Mutating a minibinder against an Ig-like domain-containing protein

The target is an Ig-like domain-containing protein from Burkholderiaceae, or possibly one domain of it: MTLCPACQAMEMHKFGAPGHPALRITDTQRIKPARGPALTVSTFVCQVCGTQWTYRDQKRDPEAGWQR

The starting design is a helical minibinder of 94 residues: DDNLDFLDNQSDEDQEEFLLSLLRFLIRTILASKKGSEGRRLERRYYREISRIIRRARRKGISARRIARTLVRSHRNGYSLEEIIEALRILLNQ

Computed backbone of the complex, before any changes:
């Protein structure tokens, strides 16, 4: 694992946690299920270490927040 | 790398929610190095200023897809928040 310090400091699995300034968005999609609230899922790459991150932007999602 | 076509099939309310959620997220990420009350103040200021521009663009008939594309491409290219404002003002005046 070659995470840079900024990626090491990322707060995972917490809705609302910020990213860091070297992240660059690679994709964003909105998922609208038949039942329940809509969810925006965005993917990022870190310009320093190349780590890919996903952010799930819905507070009621059990998987909300940052994951890699 | 522009997967924003889904916006064309959403209601005006859903489009606005997406744009503002994306905006808030980008602001937090760009300003993540600014800590404490100063960081929170800057986030609120930029959110207020840019959301106003987005709403003006929407009232002028600029598609949510075009606005979202501008935000995504600006962030992908490492633009500052001031540069994002300028890109949106250019879009608004077309």
């Amino acid at each position: 694992m070659t995470l840079c310090p900024a990626c090491q400091a990322m707060e995972m699995h917490k809705f609302g946690a910020p990213g860091h300034p070297a992240l660059r968005i690679t994709d964003t999609q909105r998922i609208k299920p038949a039942r329940g609230p809509a969810l925006t899922v965005s993917t990022f790459v870190c310009q320093v270490c190349g780590t890919q991150w996903t952010y799930r932007d819905q507070k009621r999602d059990p998987e909300a927040g940052w994951q890699r | 790398d522009d997967n924003l076509d889904f916006l064309d099939n959403q209601s005006d309310e859903d489009q606005e929610e997406f744009l503002l959620s994306l905006l808030r997220f980008l602001i937090r990420t760009i300003l993540a190095s600014k800590k404490g009350s100063e960081g929170r103040r800057l986030e609120r200021r930029y959110y207020r200023e840019i959301s106003r521009i987005i709403r003006r663009a929407r009232r002028k008939g600029i598609s949510a897809r075009r606005i979202a594309r501008t935000l995504v491409r600006s962030h992908r290219n490492g633009y500052s928040l001031e540069e994002i404002i300028e890109a949106l003002r250019i879009l608004l005046n077309q």

The site consists of several target strands and their neighbouring loops. At one end, binder Phe6 and Phe18 lie against target Arg30, while binder Asp14 and Glu17 pair with target Lys32 and Arg30, respectively. Further along the binder's second helix, Phe25 meets an aromatic patch formed by target Phe44, Tyr55 and Trp66. The fourth helix covers target Ile25 and hydrogen bonds to the backbone of its strand.

All structures and outcomes here come from computation, not from experiment. Each candidate is compared with the parent sequence, the best design so far, and its mutations are carried forward only if it does better.

The first candidate changes binder Glu17 to Pro and Arg28 to Lys. Glu17 forms a salt bridge with target Arg30, and Arg28 grazes target Gly16 and Pro18. Against the parent sequence, the pair likely ties on binding. Lys28 stays at the margin and Pro17 makes no lasting contact, which suggests that this salt bridge is dispensable.

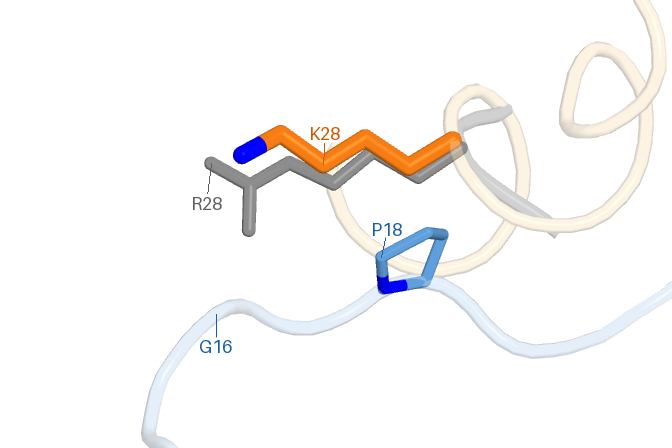
Binder Arg28 to Lys is shown near target Gly16 and Pro18, with the old side chain gray, the new one orange and target residues blue. The close-ups each come from a single predicted structure, whose polar contacts are dashed; the discussion ignores those that don't recur across predictions.

The next candidate changes Asn3 to Leu and Val72 to Trp. Asn3, in the opening loop, brushes target Asp27, Thr28 and Gln29, while Val72 in the fourth helix rests on target Ile25. This variant, set against the parent sequence, is predicted to be a weaker binder. It cannot be placed reliably on the target. Tryptophan may crowd Ile25, but either mutation could be responsible.

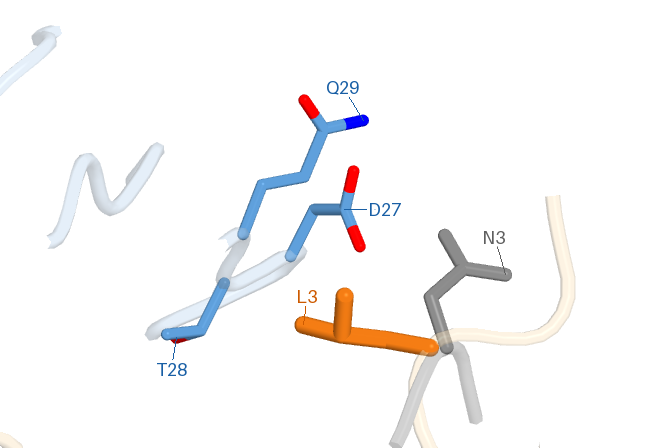
Binder Asn3 to Leu is shown beside target Asp27, Thr28 and Gln29.

Asp14 to Ala and Glu17 to Asp together alter the second helix's salt bridges to target Lys32 and Arg30. What they produce, by prediction, is essentially unaltered binding. The bound arrangement is uncertain, so the result only hints that neither original side chain is essential.

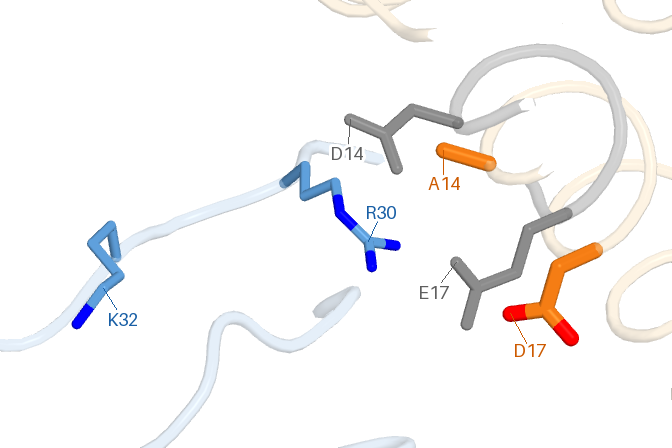
Binder Asp14 to Ala and Glu17 to Asp appear with target Arg30 and Lys32.

Ser33 to Phe enlarges a loop residue that just reaches target Pro21. Against the parent sequence, it likely ties on binding. The new ring lies against the proline, but this peripheral contact apparently adds little.

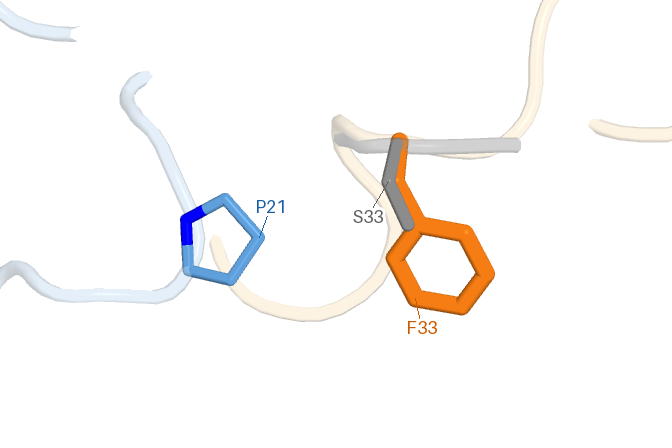
Binder Ser33 to Phe is shown with target Pro21.

Asn3 to Thr changes the residue that skims target Asp27, Thr28 and Gln29. The variant is modelled as about equivalent to the parent sequence in binding. No dependable structure emerges to show what the threonine does.

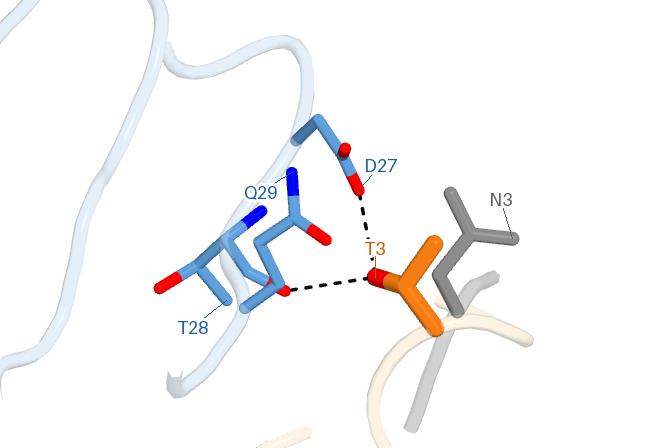
Binder Asn3 to Thr is shown near target Asp27, Thr28 and Gln29.

Thr29 to Ser removes a methyl group where the second helix rests on target Gly19. What it produces is weaker predicted binding. The placement of the binder is uncertain, but serine may be too small to fit closely against a glycine, which offers only backbone.

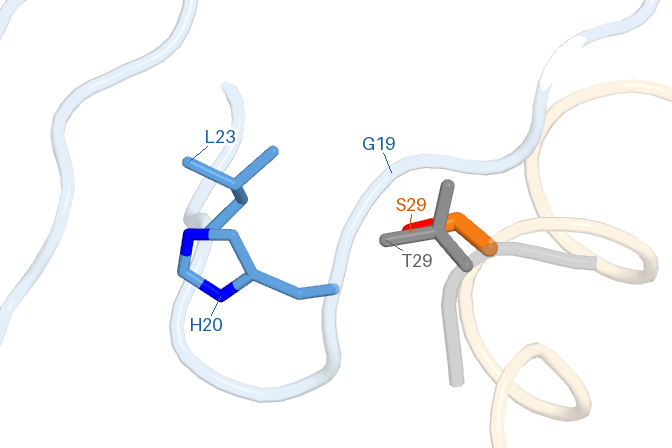
Binder Thr29 to Ser appears with target Gly19, His20 and Leu23.

Phe6 to Trp enlarges the first-helix ring that lies on target Gln29 and Arg30. Against the parent sequence, the likely result is a tie. The larger ring has no evident benefit, although its position cannot be modelled with confidence.

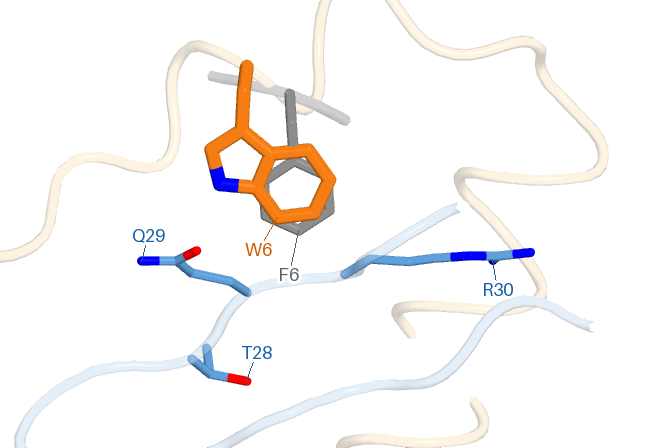
Binder Phe6 to Trp is shown beside target Thr28, Gln29 and Arg30.

Glu38 to Lys reverses a charge in the third helix, at a position with no stable target contact. The variant is expected to bind about as well as the parent sequence. Lysine does not engage the target either, which probably explains the indifference.

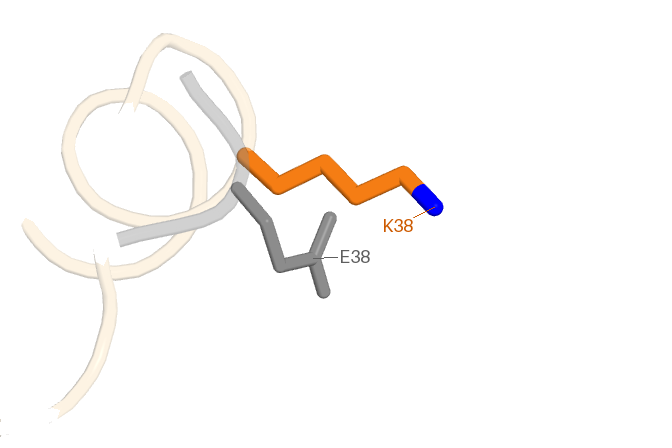
Binder Glu38 to Lys is shown, with no target residue close enough to draw.

Another candidate combines Thr29 to Asn with His75 to Asn. Thr29 rests on target Gly19. His75, in the fourth helix, hydrogen bonds to the backbone of target Leu23 and Ile25 and lies against Arg24, Ile25 and Phe44. What the pair produces is much tighter predicted binding, and this candidate becomes the parent sequence.

Asn29 keeps the contact with target Gly19 and adds a hydrogen bond to its backbone. Asn75 retains the histidine's hydrogen bonds and gains a backbone hydrogen bond with target Arg24. Elsewhere, binder Phe18 gains target Thr28 and Gln29, while binder Phe25 trades target Tyr55 and Trp66 for Ile25. Compact amides plausibly suit the exposed backbone here, although neither mutation can be credited alone.

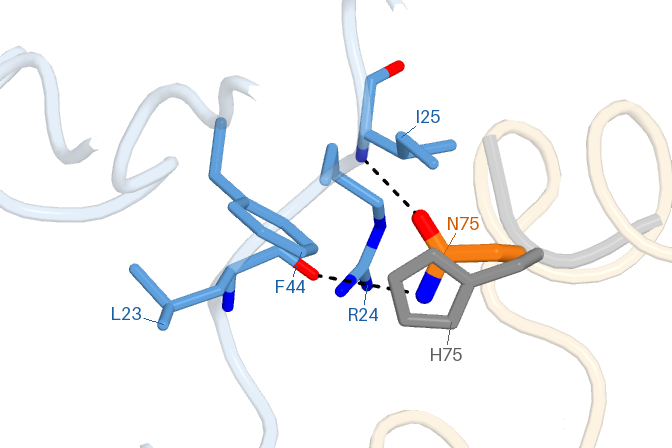
Binder His75 to Asn appears with target Leu23, Arg24, Ile25 and Phe44.

Asn3 to Tyr is next paired with Phe18 to Trp. Asn3 now grazes target Thr28, while Phe18 sits among target Thr28, Gln29, Arg30 and Thr40. Against the parent sequence, the pair likely loses heavily on binding. Tyr3 settles on target Asp27 and Thr28, but Trp18 gives up Gln29 and Arg30, and binder Phe6 and Phe25 also lose contacts. The larger ring may disturb the fit of the helix, though its effect is not isolated.

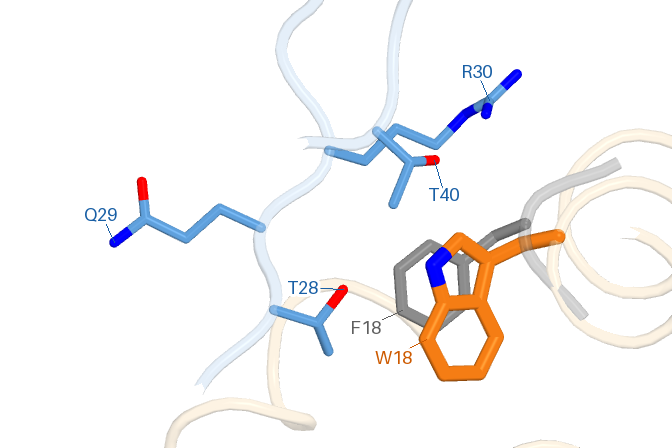
Binder Phe18 to Trp is shown with target Thr28, Gln29, Arg30 and Thr40.

Asp5 to Ser and Glu43 to Lys alter the first and third helices at positions with no persistent target contact. This variant, set against the parent sequence, is predicted to be a stronger binder, and both mutations are kept. Neither new residue engages the target, but binder Ser21, Leu22 and Asn75 now lie against target Thr40, Thr28 and Arg24, respectively. The effect seems indirect, and the contacts do not reveal its cause.

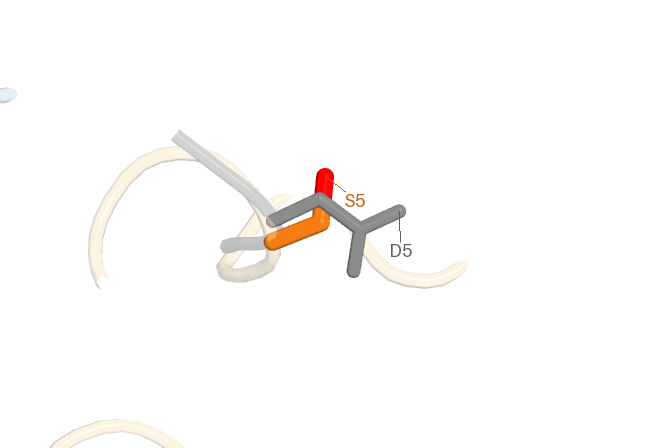
Binder Asp5 to Ser is shown, with no target residue near enough to include.

Phe18 to Tyr and Leu22 to His add polarity to the second helix. Both original residues touch target Thr28, and Phe18 also meets Gln29, Arg30 and Thr40. What the mutations produce is far weaker predicted binding. No reliable complex emerges, but burying polar groups without hydrogen-bond partners could account for the loss.

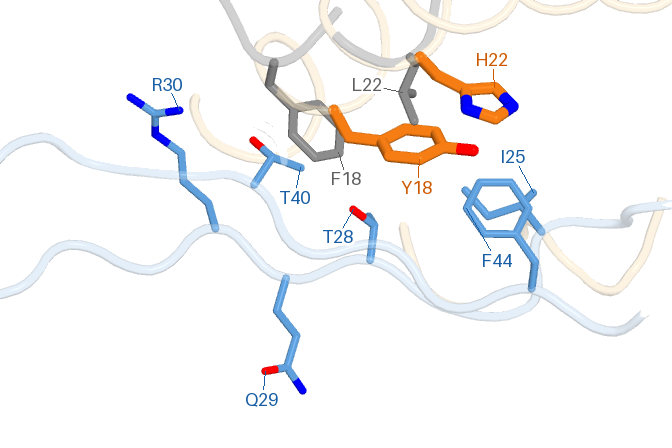
Binder Phe18 to Tyr and Leu22 to His appear with target Ile25, Thr28, Gln29, Arg30, Thr40 and Phe44.

Asp14 to Phe replaces an acid that now pairs with both Arg30 and Lys32 of the target. Against the parent sequence, it likely loses by a wide margin, and its bound position is uncertain. Because alanine is tolerated here in an earlier candidate, lost charge may not be the whole explanation. The ring may be too bulky, or the acid may matter more in this parent.

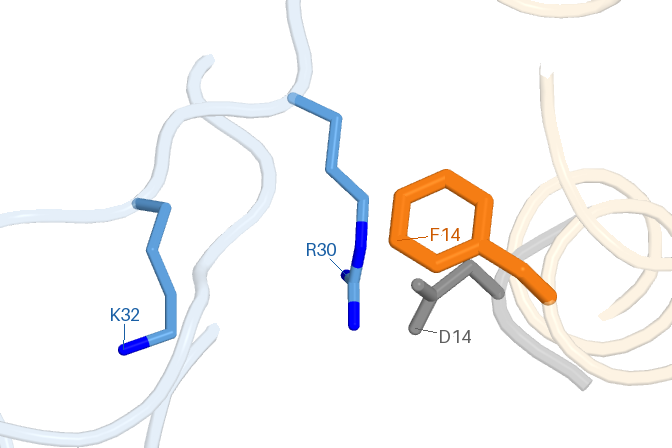
Binder Asp14 to Phe is shown beside target Arg30 and Lys32.

Gln10 to Phe changes a loop residue that leans on target Arg30. The variant is computed to be a stronger binder than the parent sequence and replaces it. Phe10 lies against both Arg30 and Lys32, perhaps benefiting from the hydrocarbon stems that these charged side chains offer to a flat ring.

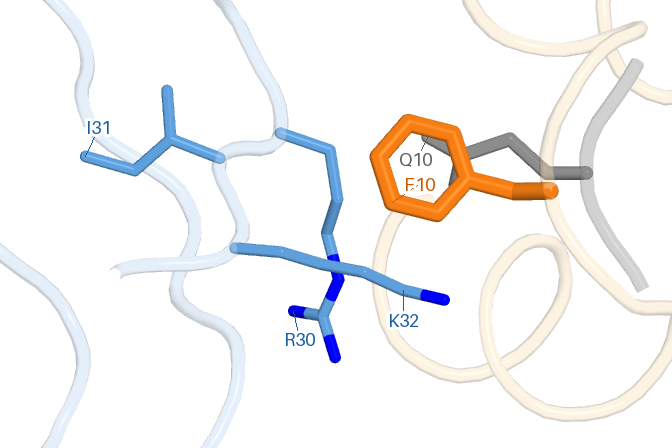
Binder Gln10 to Phe is shown with target Arg30, Ile31 and Lys32.

Asp1 to Gln and Ala32 to Trp both fall in loops. Asp1 has no regular partner, and Ala32 skims the target loop from Pro18 to Pro21. What they produce is little change in predicted binding. Gln1 stays free and Trp32 covers target His20 and Pro21, again suggesting that a ring at this edge offers little.

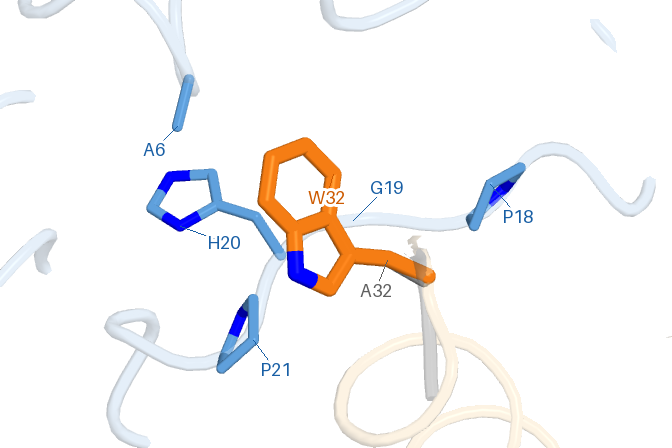
Binder Ala32 to Trp appears with target Ala6, Pro18, Gly19, His20 and Pro21.

Phe6 to Gln removes the ring lying across target Thr28, Gln29 and Arg30. Against the parent sequence, it likely ties on binding. Gln6 disengages and binder Phe10 loses target Lys32, but binder Asn3 now hydrogen bonds to target Asp27 and touches Gln29, which may compensate.

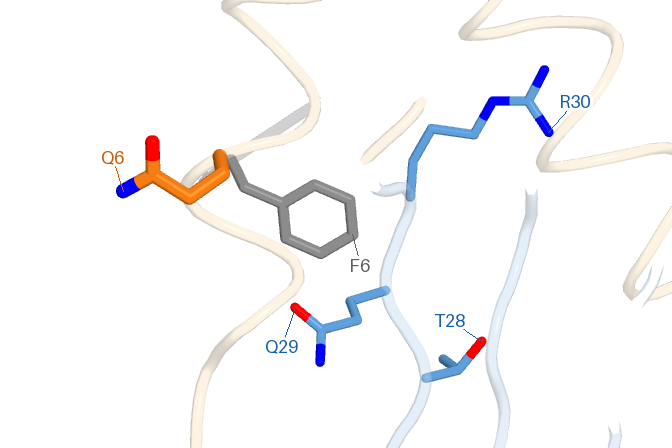
Binder Phe6 to Gln is shown near target Thr28, Gln29 and Arg30.

Phe25 to Thr shrinks a second-helix residue that now rests on target Ser42 and Phe44. Set against the parent sequence, the variant is predicted to be a stronger binder, and it is carried forward. Thr25 meets target Phe44, Tyr55 and Trp66. Binder Ser21 gains a hydrogen bond to target Thr40, binder Leu26 reaches Phe44, and binder Arg28 pairs with target Asp57. In exchange, binder Asp14, Leu22 and Asn75 lose their links to target Arg30, Thr28 and Leu23, respectively. The smaller side chain probably lets the helix settle closer to the aromatic patch.

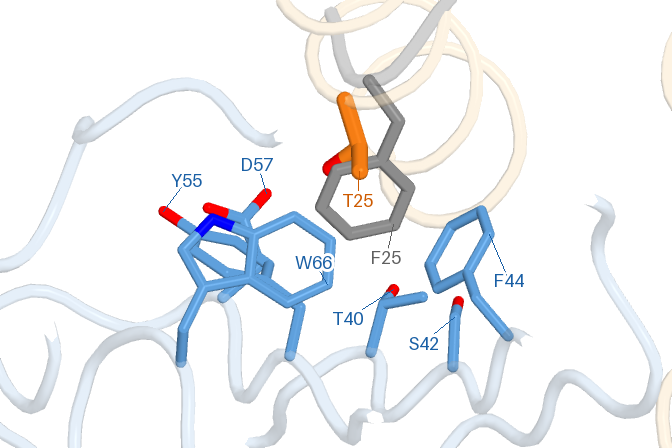
Binder Phe25 to Thr appears with target Thr40, Ser42, Phe44, Tyr55, Asp57 and Trp66.

Phe10 to Ile replaces the loop ring, which now touches only target Arg30. What it produces is roughly unaltered predicted binding. Ile10 makes no lasting contact, and binder Phe6 loses target Thr28. The contacts do not explain the tie, though the ring may matter less in this parent.

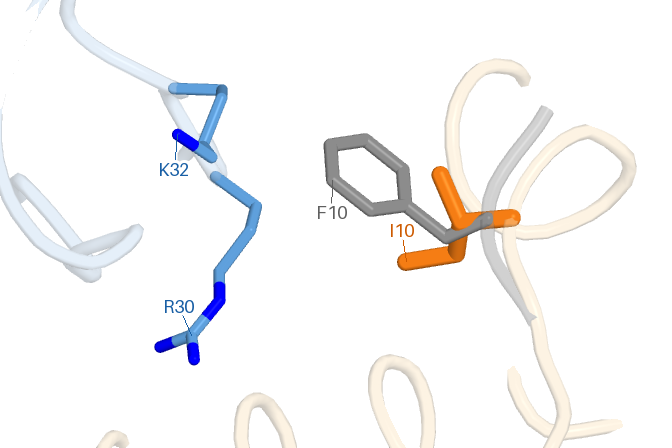
Binder Phe10 to Ile is shown beside target Arg30 and Lys32.

The best design carries Asp5 to Ser, Gln10 to Phe, Phe25 to Thr, Thr29 to Asn, Glu43 to Lys and His75 to Asn. Its interface is modelled with confidence, and it is predicted to bind far better than the starting design. Its sequence is: DDNLSFLDNFSDEDQEEFLLSLLRTLIRNILASKKGSEGRRLKRRYYREISRIIRRARRKGISARRIARTLVRSNRNGYSLEEIIEALRILLNQ

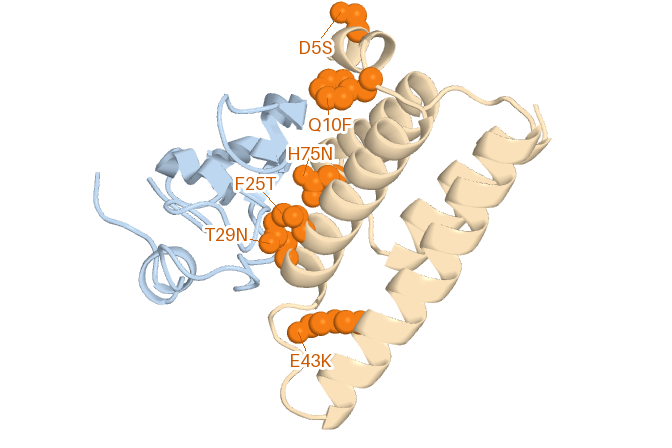
The final complex has the target in pale blue and the binder in pale orange, with side chains that differ from the start as orange spheres.

The predictions favor a binder whose second and fourth helices fit closely and hydrogen bond to the target's exposed backbone. Asn29 and Asn75 are favored as a pair, facing target Gly19 and the strand around Ile25, with binder Val72 and Arg76 also covering Ile25. A small threonine at binder position 25 suits the aromatic patch, while binder Ser21, Arg24 and Arg28 supply polar and basic partners for target Asp57. Near target Arg30, the predictions favor keeping binder Phe18 and Asp14, with phenylalanine or isoleucine at position 10, whereas positions 6 and 17 appear tolerant. Ser5 and Lys43 help together without directly engaging the target.

The predictions disfavor phenylalanine at binder position 14 and serine at 29. On the less direct evidence of paired mutations, they also disfavor a larger or more polar ring at 18, histidine at 22 and tryptophan at 72. Extra rings beside target Pro21 add contact without improving predicted binding.